Antibody substitutions against a Wolbachia SWIM-type domain-containing protein

Target sequence: MRLYYKDITGLIKEPYRSRGRDYFDKRKVQIISVNESQAKSKVVGSNVYRVTLKHDGPLLSGTCSCPAFVYYGPCKHMAATGFALVALDRKEYRSSARPDEQTLFERFY

Starting Fv, with VH and VL each numbered sequentially: VH: EVQLVQSGAEVKKPGSSVKVSCKASGGSGGISYYSWVRQAPGQGLEWMGGIVPPFDITNYAQKFQGRVTITADESTSTAYMELSSLRSEDTAVYYCARIGNINGKIPQSWGQGTLVTVSS VL: NFMLTQPHSVSESPGKTVTISCTRSSGEKIADQVYWYQQRPGSAPTTVIYRGTNRPSGVPDRFSGSIDSSSNSASLTISGLKTEDEADYYCQSLDDSIDTGVFGGGTKLTVL

Predicted complex (target, then binder):
């Protein structure tokens, strides 16, 4: 799954996007799995929340297990995951090299 | 539309506990969230806590932390709120409310309310 | 933590328009974080606006919600007031920092 900053701004609006950036900067995101169309993460907040982000055609979509997702839709945990995926993708993935999934599971972004 | 039916009124003594149920029917898929809200006589609405049942994720208002327990049973589509160490100021109508996220159409449904009277 | 402030009461004549404000005391912009509930005497609340501006099915289109970012407030507007609109009205938002609900104090609407 390749993500651009535009995909994050298109899915998650303020104030949730800025709050998600703060979560990412504080390394609260654990990427669990990434494939061509979908990514899953755990995000450490008041609880440990589970995020799924996916591409359905040109648009980013997803879900979160947090109350805010149910009340407002796309939440800060989804934004934090998006920023973590952009950070992960900015490594030399253009050469088709990718981190070991076990290493990704243990790392927080 | 989701309909929420709550358990009946209860009269309790100080120091006891009460457990109120909230059964949902007519709902559809997606992630749901149950919240519990109370209203003392002549007072406004007060949020107590809530649960995201598929993940068993709970959050409580600080005022009720340690006295409230919110649970859910997915097999019966029922949420529960238990309040312990009851006092006279806990006399209120207790409401459940449910919200589901289905592609941005997410009106909140309310139960009919459950009167809990705490008296000696 | 933040508070939601509503006027204690408002009144207006049948056929007129009333606006009930809900102001967030601090922190983040109020955005589409607000739900509005109507509670008639002796009844459970019902949702009249969700996510700031959206009206549930079955709610008359004379009910509308709006957001004013400059004043950090949400508003419920009821046009063409009817006597049946006489009720208590509450706003609610989730405190996203601690995942807890926050209710405004409520507004009693009297239709004279």
């Amino acid at each position: 799954m390749r993500l651009y900053y535009k995909d994050i701004t298109g899915l998650i609006k303020e104030p949730y996007r800025s709050r998600g950036r703060d979560y990412f900067d504080k390394r609260k995101v654990q990427i669990i799995s990434v494939n061509e169309s979908q990514a899953k993460s755990k995000v450490v907040g008041s609880n440990v929340y589970r995020v799924t982000l996916k591409h359905d055609g040109p648009l980013l979509s997803g879900t979160c297990s947090c109350p805010a997702f149910v009340y407002y839709g796309p939440c800060k945990h989804m934004a934090a995951t998006g920023f973590a995926l952009v950070a992960l993708d900015r490594k030399e993935y253009r050469s088709s090299a990718r981190p070991d999934e076990q290493t990704l599971f243990e790392r927080f972004y | 539309e989701v309909q929420l039916v709550q358990s009946g009124a209860e009269v309790k003594k100080p120091g006891s506990s009460v457990k109120v149920s909230c059964k949902a029917s007519g709902g559809s898929g997606g992630i749901s969230y149950y919240s519990w809200v109370r209203q003392a006589p002549g007072q406004g609405l007060e949020w107590m806590g809530g649960i995201v049942p598929p993940f068993d994720i709970t959050n409580y208002a600080q005022k009720f932390q340690g006295r409230v327990t919110i649970t859910a049973d997915e097999s019966t589509s029922t949420a529960y709120m238990e309040l312990s160490s009851l006092r006279s100021e806990d006399t209120a109508v207790y409401y459940c409310a449910r919200i589901g996220n289905i592609n941005g159409k997410i009106p909140q449904s309310w139960g009919q309310g459950t009167l809990v009277t705490v008296s000696s | 933590n933040f508070m939601l402030t509503q006027p204690h009461s408002v009144s207006e004549s049948p056929g007129k328009t009333v606006t009930i404000s809900c102001t967030r005391s601090s922190g983040e912009k109020i955005a589409d974080q607000v739900y509005w509930y109507q509670q008639r005497p002796g009844s459970a609340p019902t949702t009249v606006i969700y996510r700031g501006t959206n009206r549930p099915s079955g709610v008359p289109d004379r009910f509308s919600g709006s957001i004013d970012s400059s004043s950090n407030s949400a508003s419920l507007t009821i046009s063409g007031l009817k006597t049946e609109d006489e009720a208590d009205y509450y706003c609610q938002s989730l405190d996203d920092s601690i995942d807890t609900g926050v209710f405004g104090g409520g507004t009693k609407l009297t239709v004279l």

However plausible, the structures and binding effects described here are computed, not measured.

1. What does VL p.Gln33Leu do, given that the glutamine hydrogen-bonds to target Tyr16 and contacts Tyr72? Prediction: a loss against the starting design, which is retained. Leucine packs against both rings but bonds to target Tyr16 only through its backbone, suggesting that a polar side chain matters here.

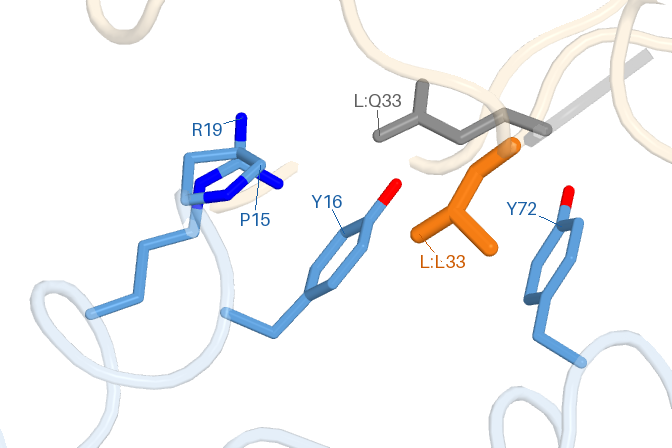
VL p.Gln33Leu, with the old side chain gray, the new one orange, and target Pro15, Tyr16, Arg19 and Tyr72 blue. The close-ups each come from a single predicted structure, whose polar contacts are dashed; the discussion ignores those that don't recur across predictions.

2. VH Ser32 grazes target Val70, while VL Leu94 lies against target Pro67, Ala68, Tyr71 and Tyr72. How do VH p.Ser32Gly and VL p.Leu94Asn fare? Prediction: the mutant is inferior by the score. Asparagine keeps only the packing with target Tyr72. Lost hydrophobic contact is a likely cause, though the glycine may contribute.

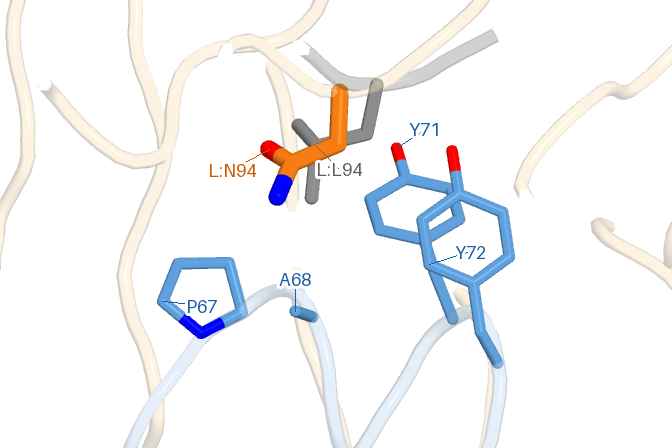
VL p.Leu94Asn with target Pro67, Ala68, Tyr71 and Tyr72.

3. VH Ile99 rests on target Val70 and Tyr71, and VH Ile102 has no lasting contact. What follows from VH p.Ile99Val with VH p.Ile102Ser? Prediction: a gain, making this the best design so far. Valine keeps only target Tyr71, which gains a hydrogen bond from VH Gln108. A smaller side chain may accommodate that ring better, but neither substitution is tested alone.

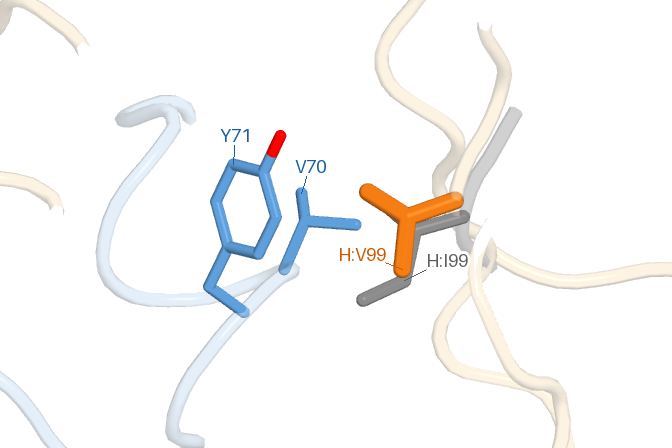
VH p.Ile99Val with target Val70 and Tyr71.

4. What about VH p.Ser35Trp and VH p.Thr58Asn, where the serine brushes target Tyr71 and the threonine's backbone hydrogen-bonds to target Asn47? Prediction: the pair is expected to weaken binding and is dropped. The backbone bond survives and tryptophan meets target Tyr71, but VH Ile31 loses target Phe69. The added bulk may shift nearby packing.

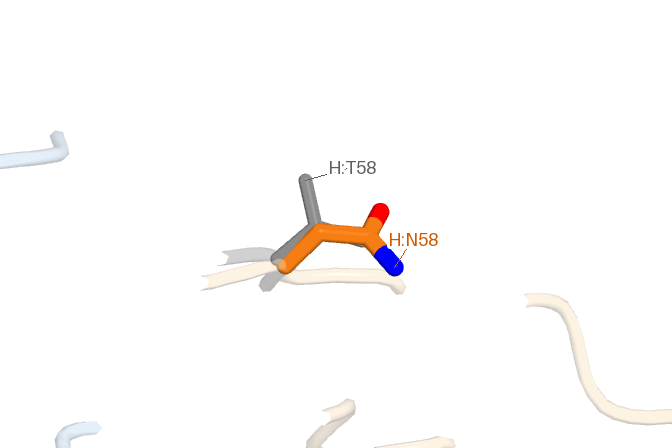
Close-up of VH p.Thr58Asn.

5. VH Pro107, in CDR-H3, makes no persistent contact with the target. What is the effect of VH p.Pro107Thr? Prediction: the mutant is superior by the score and is carried forward. Threonine also stays clear of the target, yet VH Phe55, VL Ala31 and VL Gln33 gain packing with target Arg50, Pro15 and Tyr16, respectively, while VH Gln108 loses its bond. Removing proline may let the loop settle differently.

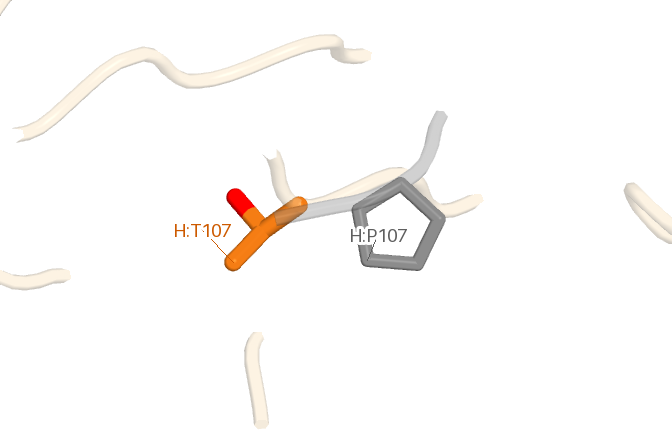
VH p.Pro107Thr, with the old binder laid onto the new pose.

6. VH Asn101 hydrogen-bonds to the backbone of target Phe69 and touches Val70; VL Asp99 bonds to target Tyr49 and touches Pro67. How do VH p.Asn101Met and VL p.Asp99Ile compare with the best design so far? Prediction: a large loss. Both replacements retain some packing, but neither nonpolar side chain can supply the original hydrogen bond, which probably explains the cost.

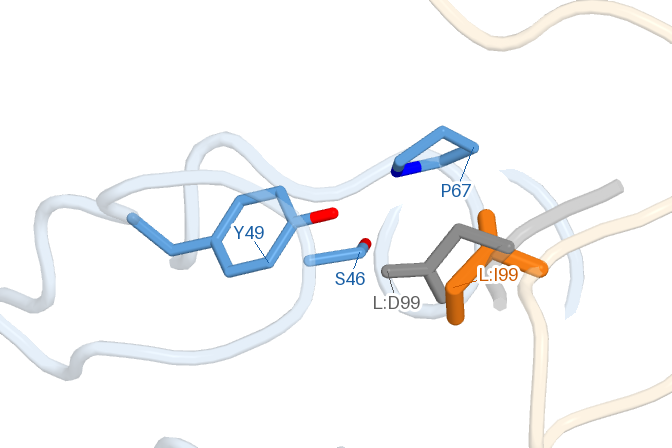
VL p.Asp99Ile with target Ser46, Tyr49 and Pro67.

7. VH Tyr33 covers target Pro67, Val70 and Tyr71, whereas VL Ser93 scarcely reaches target Tyr72. What happens with VH p.Tyr33Arg and VL p.Ser93Gly? Prediction: the mutant is far inferior by the score. Arginine loses target Tyr71, although VH Ser35 now bonds to it. A charge probably suits this hydrophobic patch poorly, and glycine may also loosen CDR-L3.

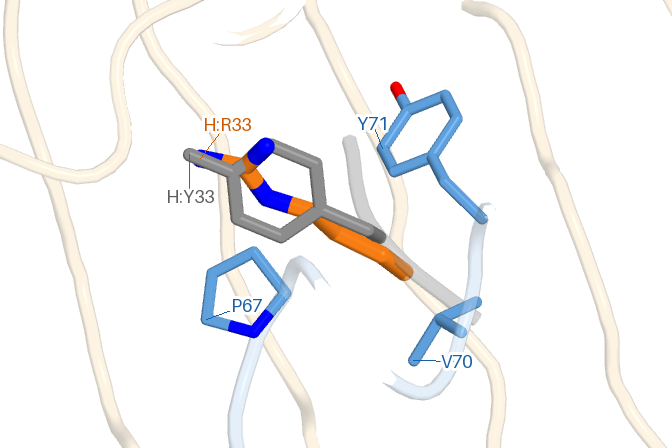
VH p.Tyr33Arg with target Pro67, Val70 and Tyr71.

8. What comes of VH p.Asn101Asp with VL p.Ser97Thr, when the asparagine bonds to the backbone of target Phe69 and the serine skims target Ser46 and Lys76? Prediction: a loss. Threonine remains peripheral, while aspartate gives up the bond and hardly reaches target Phe69. Asparagine's amide can donate a hydrogen bond, which may be what both aspartate and methionine lack here.

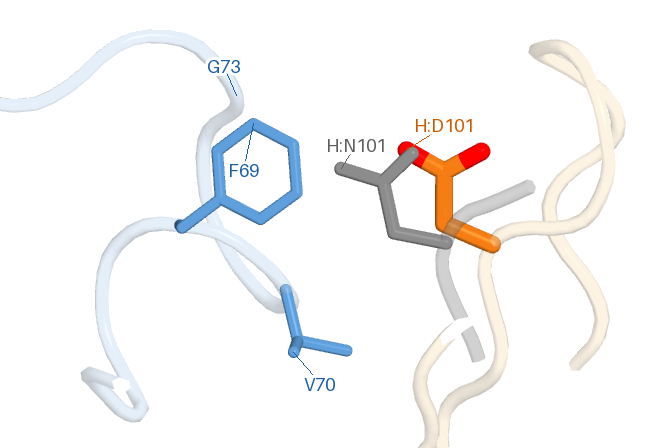
VH p.Asn101Asp with target Phe69, Val70 and Gly73.

9. VH Val99 now contacts target Val70 and Tyr71, and VL Ser97 lightly touches target Ser46 and Lys76. How do VH p.Val99Leu and VL p.Ser97Gln perform? Prediction: they weaken modelled binding. Leucine keeps both contacts and glutamine's backbone bonds to target Ser46, but VH Phe55 and VH Asn101 lose packing with target Arg50 and Phe69, respectively. This fits a preference for a small residue at VH 99 without proving it.

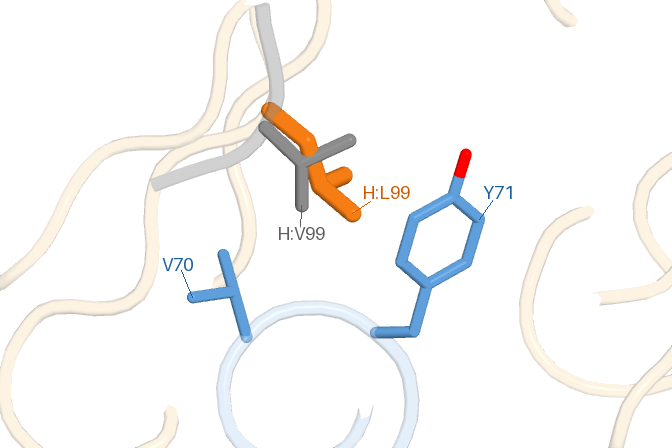
VH p.Val99Leu with target Val70 and Tyr71.

10. VH Tyr33 sits on target Pro67, Val70 and Tyr71; VL Tyr35 contacts target Tyr71 and Tyr72, bonding to the former's backbone. What do VH p.Tyr33Ile and VL p.Tyr35Trp change? Prediction: the result is about even, and neither is kept. Isoleucine preserves all three contacts, suggesting that hydrophobicity matters more than a ring. Tryptophan loses the bond, perhaps offset by new ones from VH Ser35 to target Tyr71 and VL Asp99 to target Ser46.

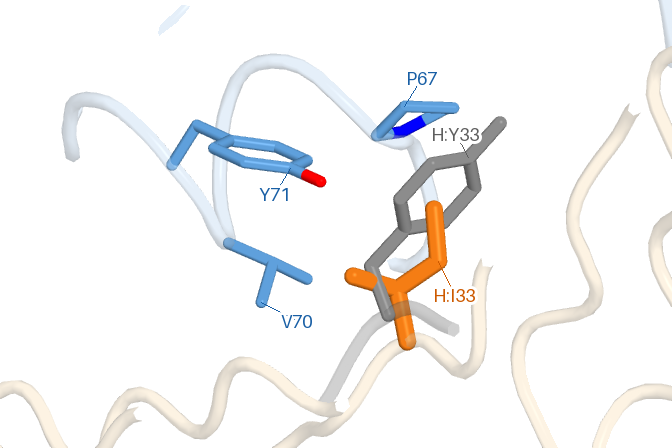
VH p.Tyr33Ile with target Pro67, Val70 and Tyr71.

11. VH Ile31 spans target Thr63, Phe69 and Val70, and VL Asp99 hydrogen-bonds to target Tyr49. Where do VH p.Ile31Val and VL p.Asp99Leu lead? Prediction: to a loss. Valine reaches only target Val70. Leucine packs against target Tyr49 and His77 and makes a backbone bond with Ala68, apparently too little to repay the lost side-chain bond and valine's shorter reach.

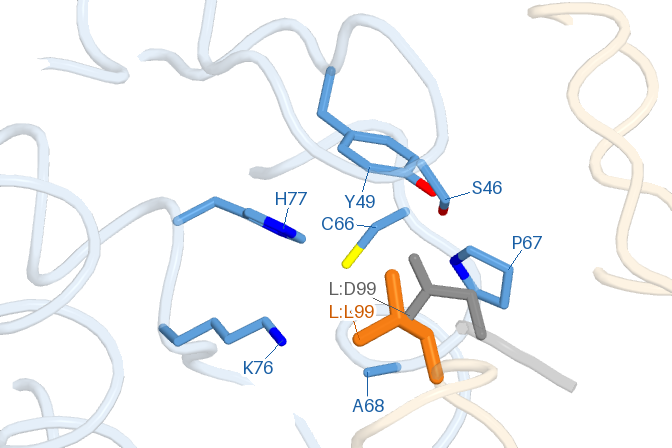
VL p.Asp99Leu with target residues including Tyr49, Pro67, Ala68 and His77.

12. What does VL p.Lys29Asp do, where the lysine only grazes target Arg19? Prediction: it strengthens computed binding and joins the best design so far. Aspartate's backbone hydrogen-bonds to target Arg19, and VL Arg24 no longer sits close to that like charge. Better charge matching probably outweighs the contacts lost at target Ala68 and Tyr72.

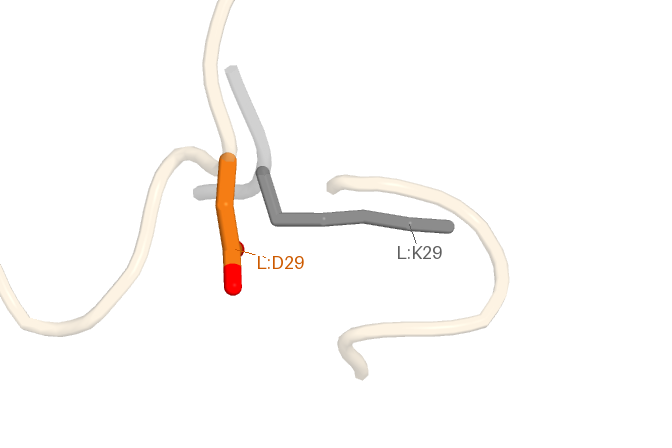
Close-up of VL p.Lys29Asp.

13. VH Pro54 has no stable target contact, and VH Gly100 just brushes target Val70. How do VH p.Pro54Ser and VH p.Gly100Asn fare? Prediction: a gain, and both are kept. Neither adds a contact of its own, but VH Ile106 now leans on target Tyr72. The effect may come through loop shape; the contacts do not settle it.

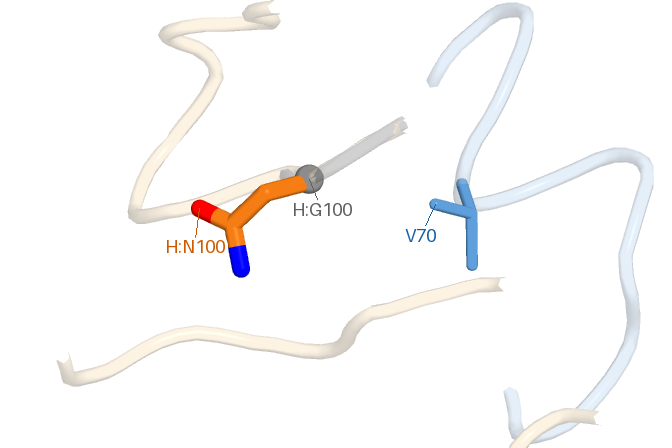
VH p.Gly100Asn with target Val70.

14. VL Gln33 hydrogen-bonds to target Tyr16 and lies against it and Tyr72. What results from VL p.Gln33Arg? Prediction: essentially no change, so glutamine stays. Arginine preserves these interactions and adds a backbone bond to target Tyr72. Unlike leucine, it has a polar tip, which may explain why it is tolerated.

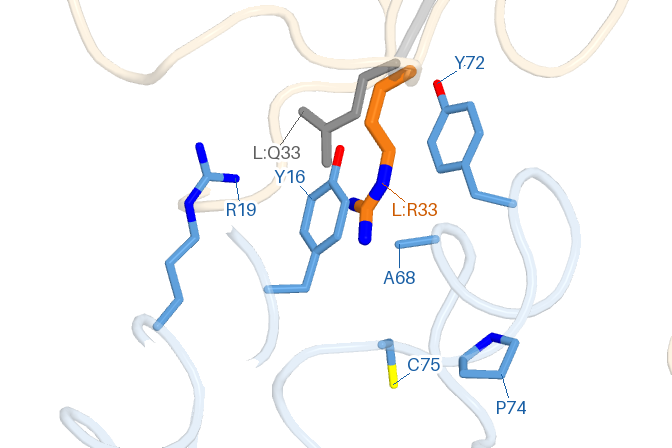
VL p.Gln33Arg with target residues including Tyr16, Arg19 and Tyr72.

The best design overall is mutant 13, far superior to the start by the score and with a confidently predicted interface. It carries p.Pro54Ser, p.Ile99Val, p.Gly100Asn, p.Ile102Ser and p.Pro107Thr in VH, and p.Lys29Asp in VL.

Final sequence: VH: EVQLVQSGAEVKKPGSSVKVSCKASGGSGGISYYSWVRQAPGQGLEWMGGIVPSFDITNYAQKFQGRVTITADESTSTAYMELSSLRSEDTAVYYCARVNNSNGKITQSWGQGTLVTVSS VL: NFMLTQPHSVSESPGKTVTISCTRSSGEDIADQVYWYQQRPGSAPTTVIYRGTNRPSGVPDRFSGSIDSSSNSASLTISGLKTEDEADYYCQSLDDSIDTGVFGGGTKLTVL

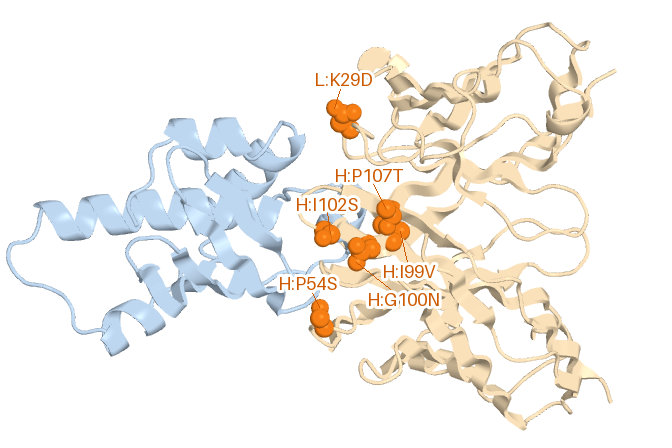
The final complex, with the target pale blue, the binder pale orange and changed side chains as orange spheres.

The predictions favor hydrophobic cover over the target's helical stretch from Pro67 to Tyr72: isoleucine at VH 31, tyrosine or perhaps isoleucine at VH 33, compact valine at VH 99 and leucine at VL 94. Around it, they favor side-chain hydrogen bonds from VH Asn101 to the backbone of target Phe69, from VL Asp99 to target Tyr49, and from glutamine or arginine at VL 33 to target Tyr16. Acidic residues at VL 28, 29 and 96 suit the area around target Arg19, and small polar residues in place of VH Pro107, and possibly VH Pro54, appear to help indirectly.

They disfavor trading those hydrogen bonds for nonpolar packing, as well as charge at VH 33 or 101, bulk at VH 35 and polarity at VL 94. Most of these lessons rest on paired substitutions, so individual contributions remain uncertain.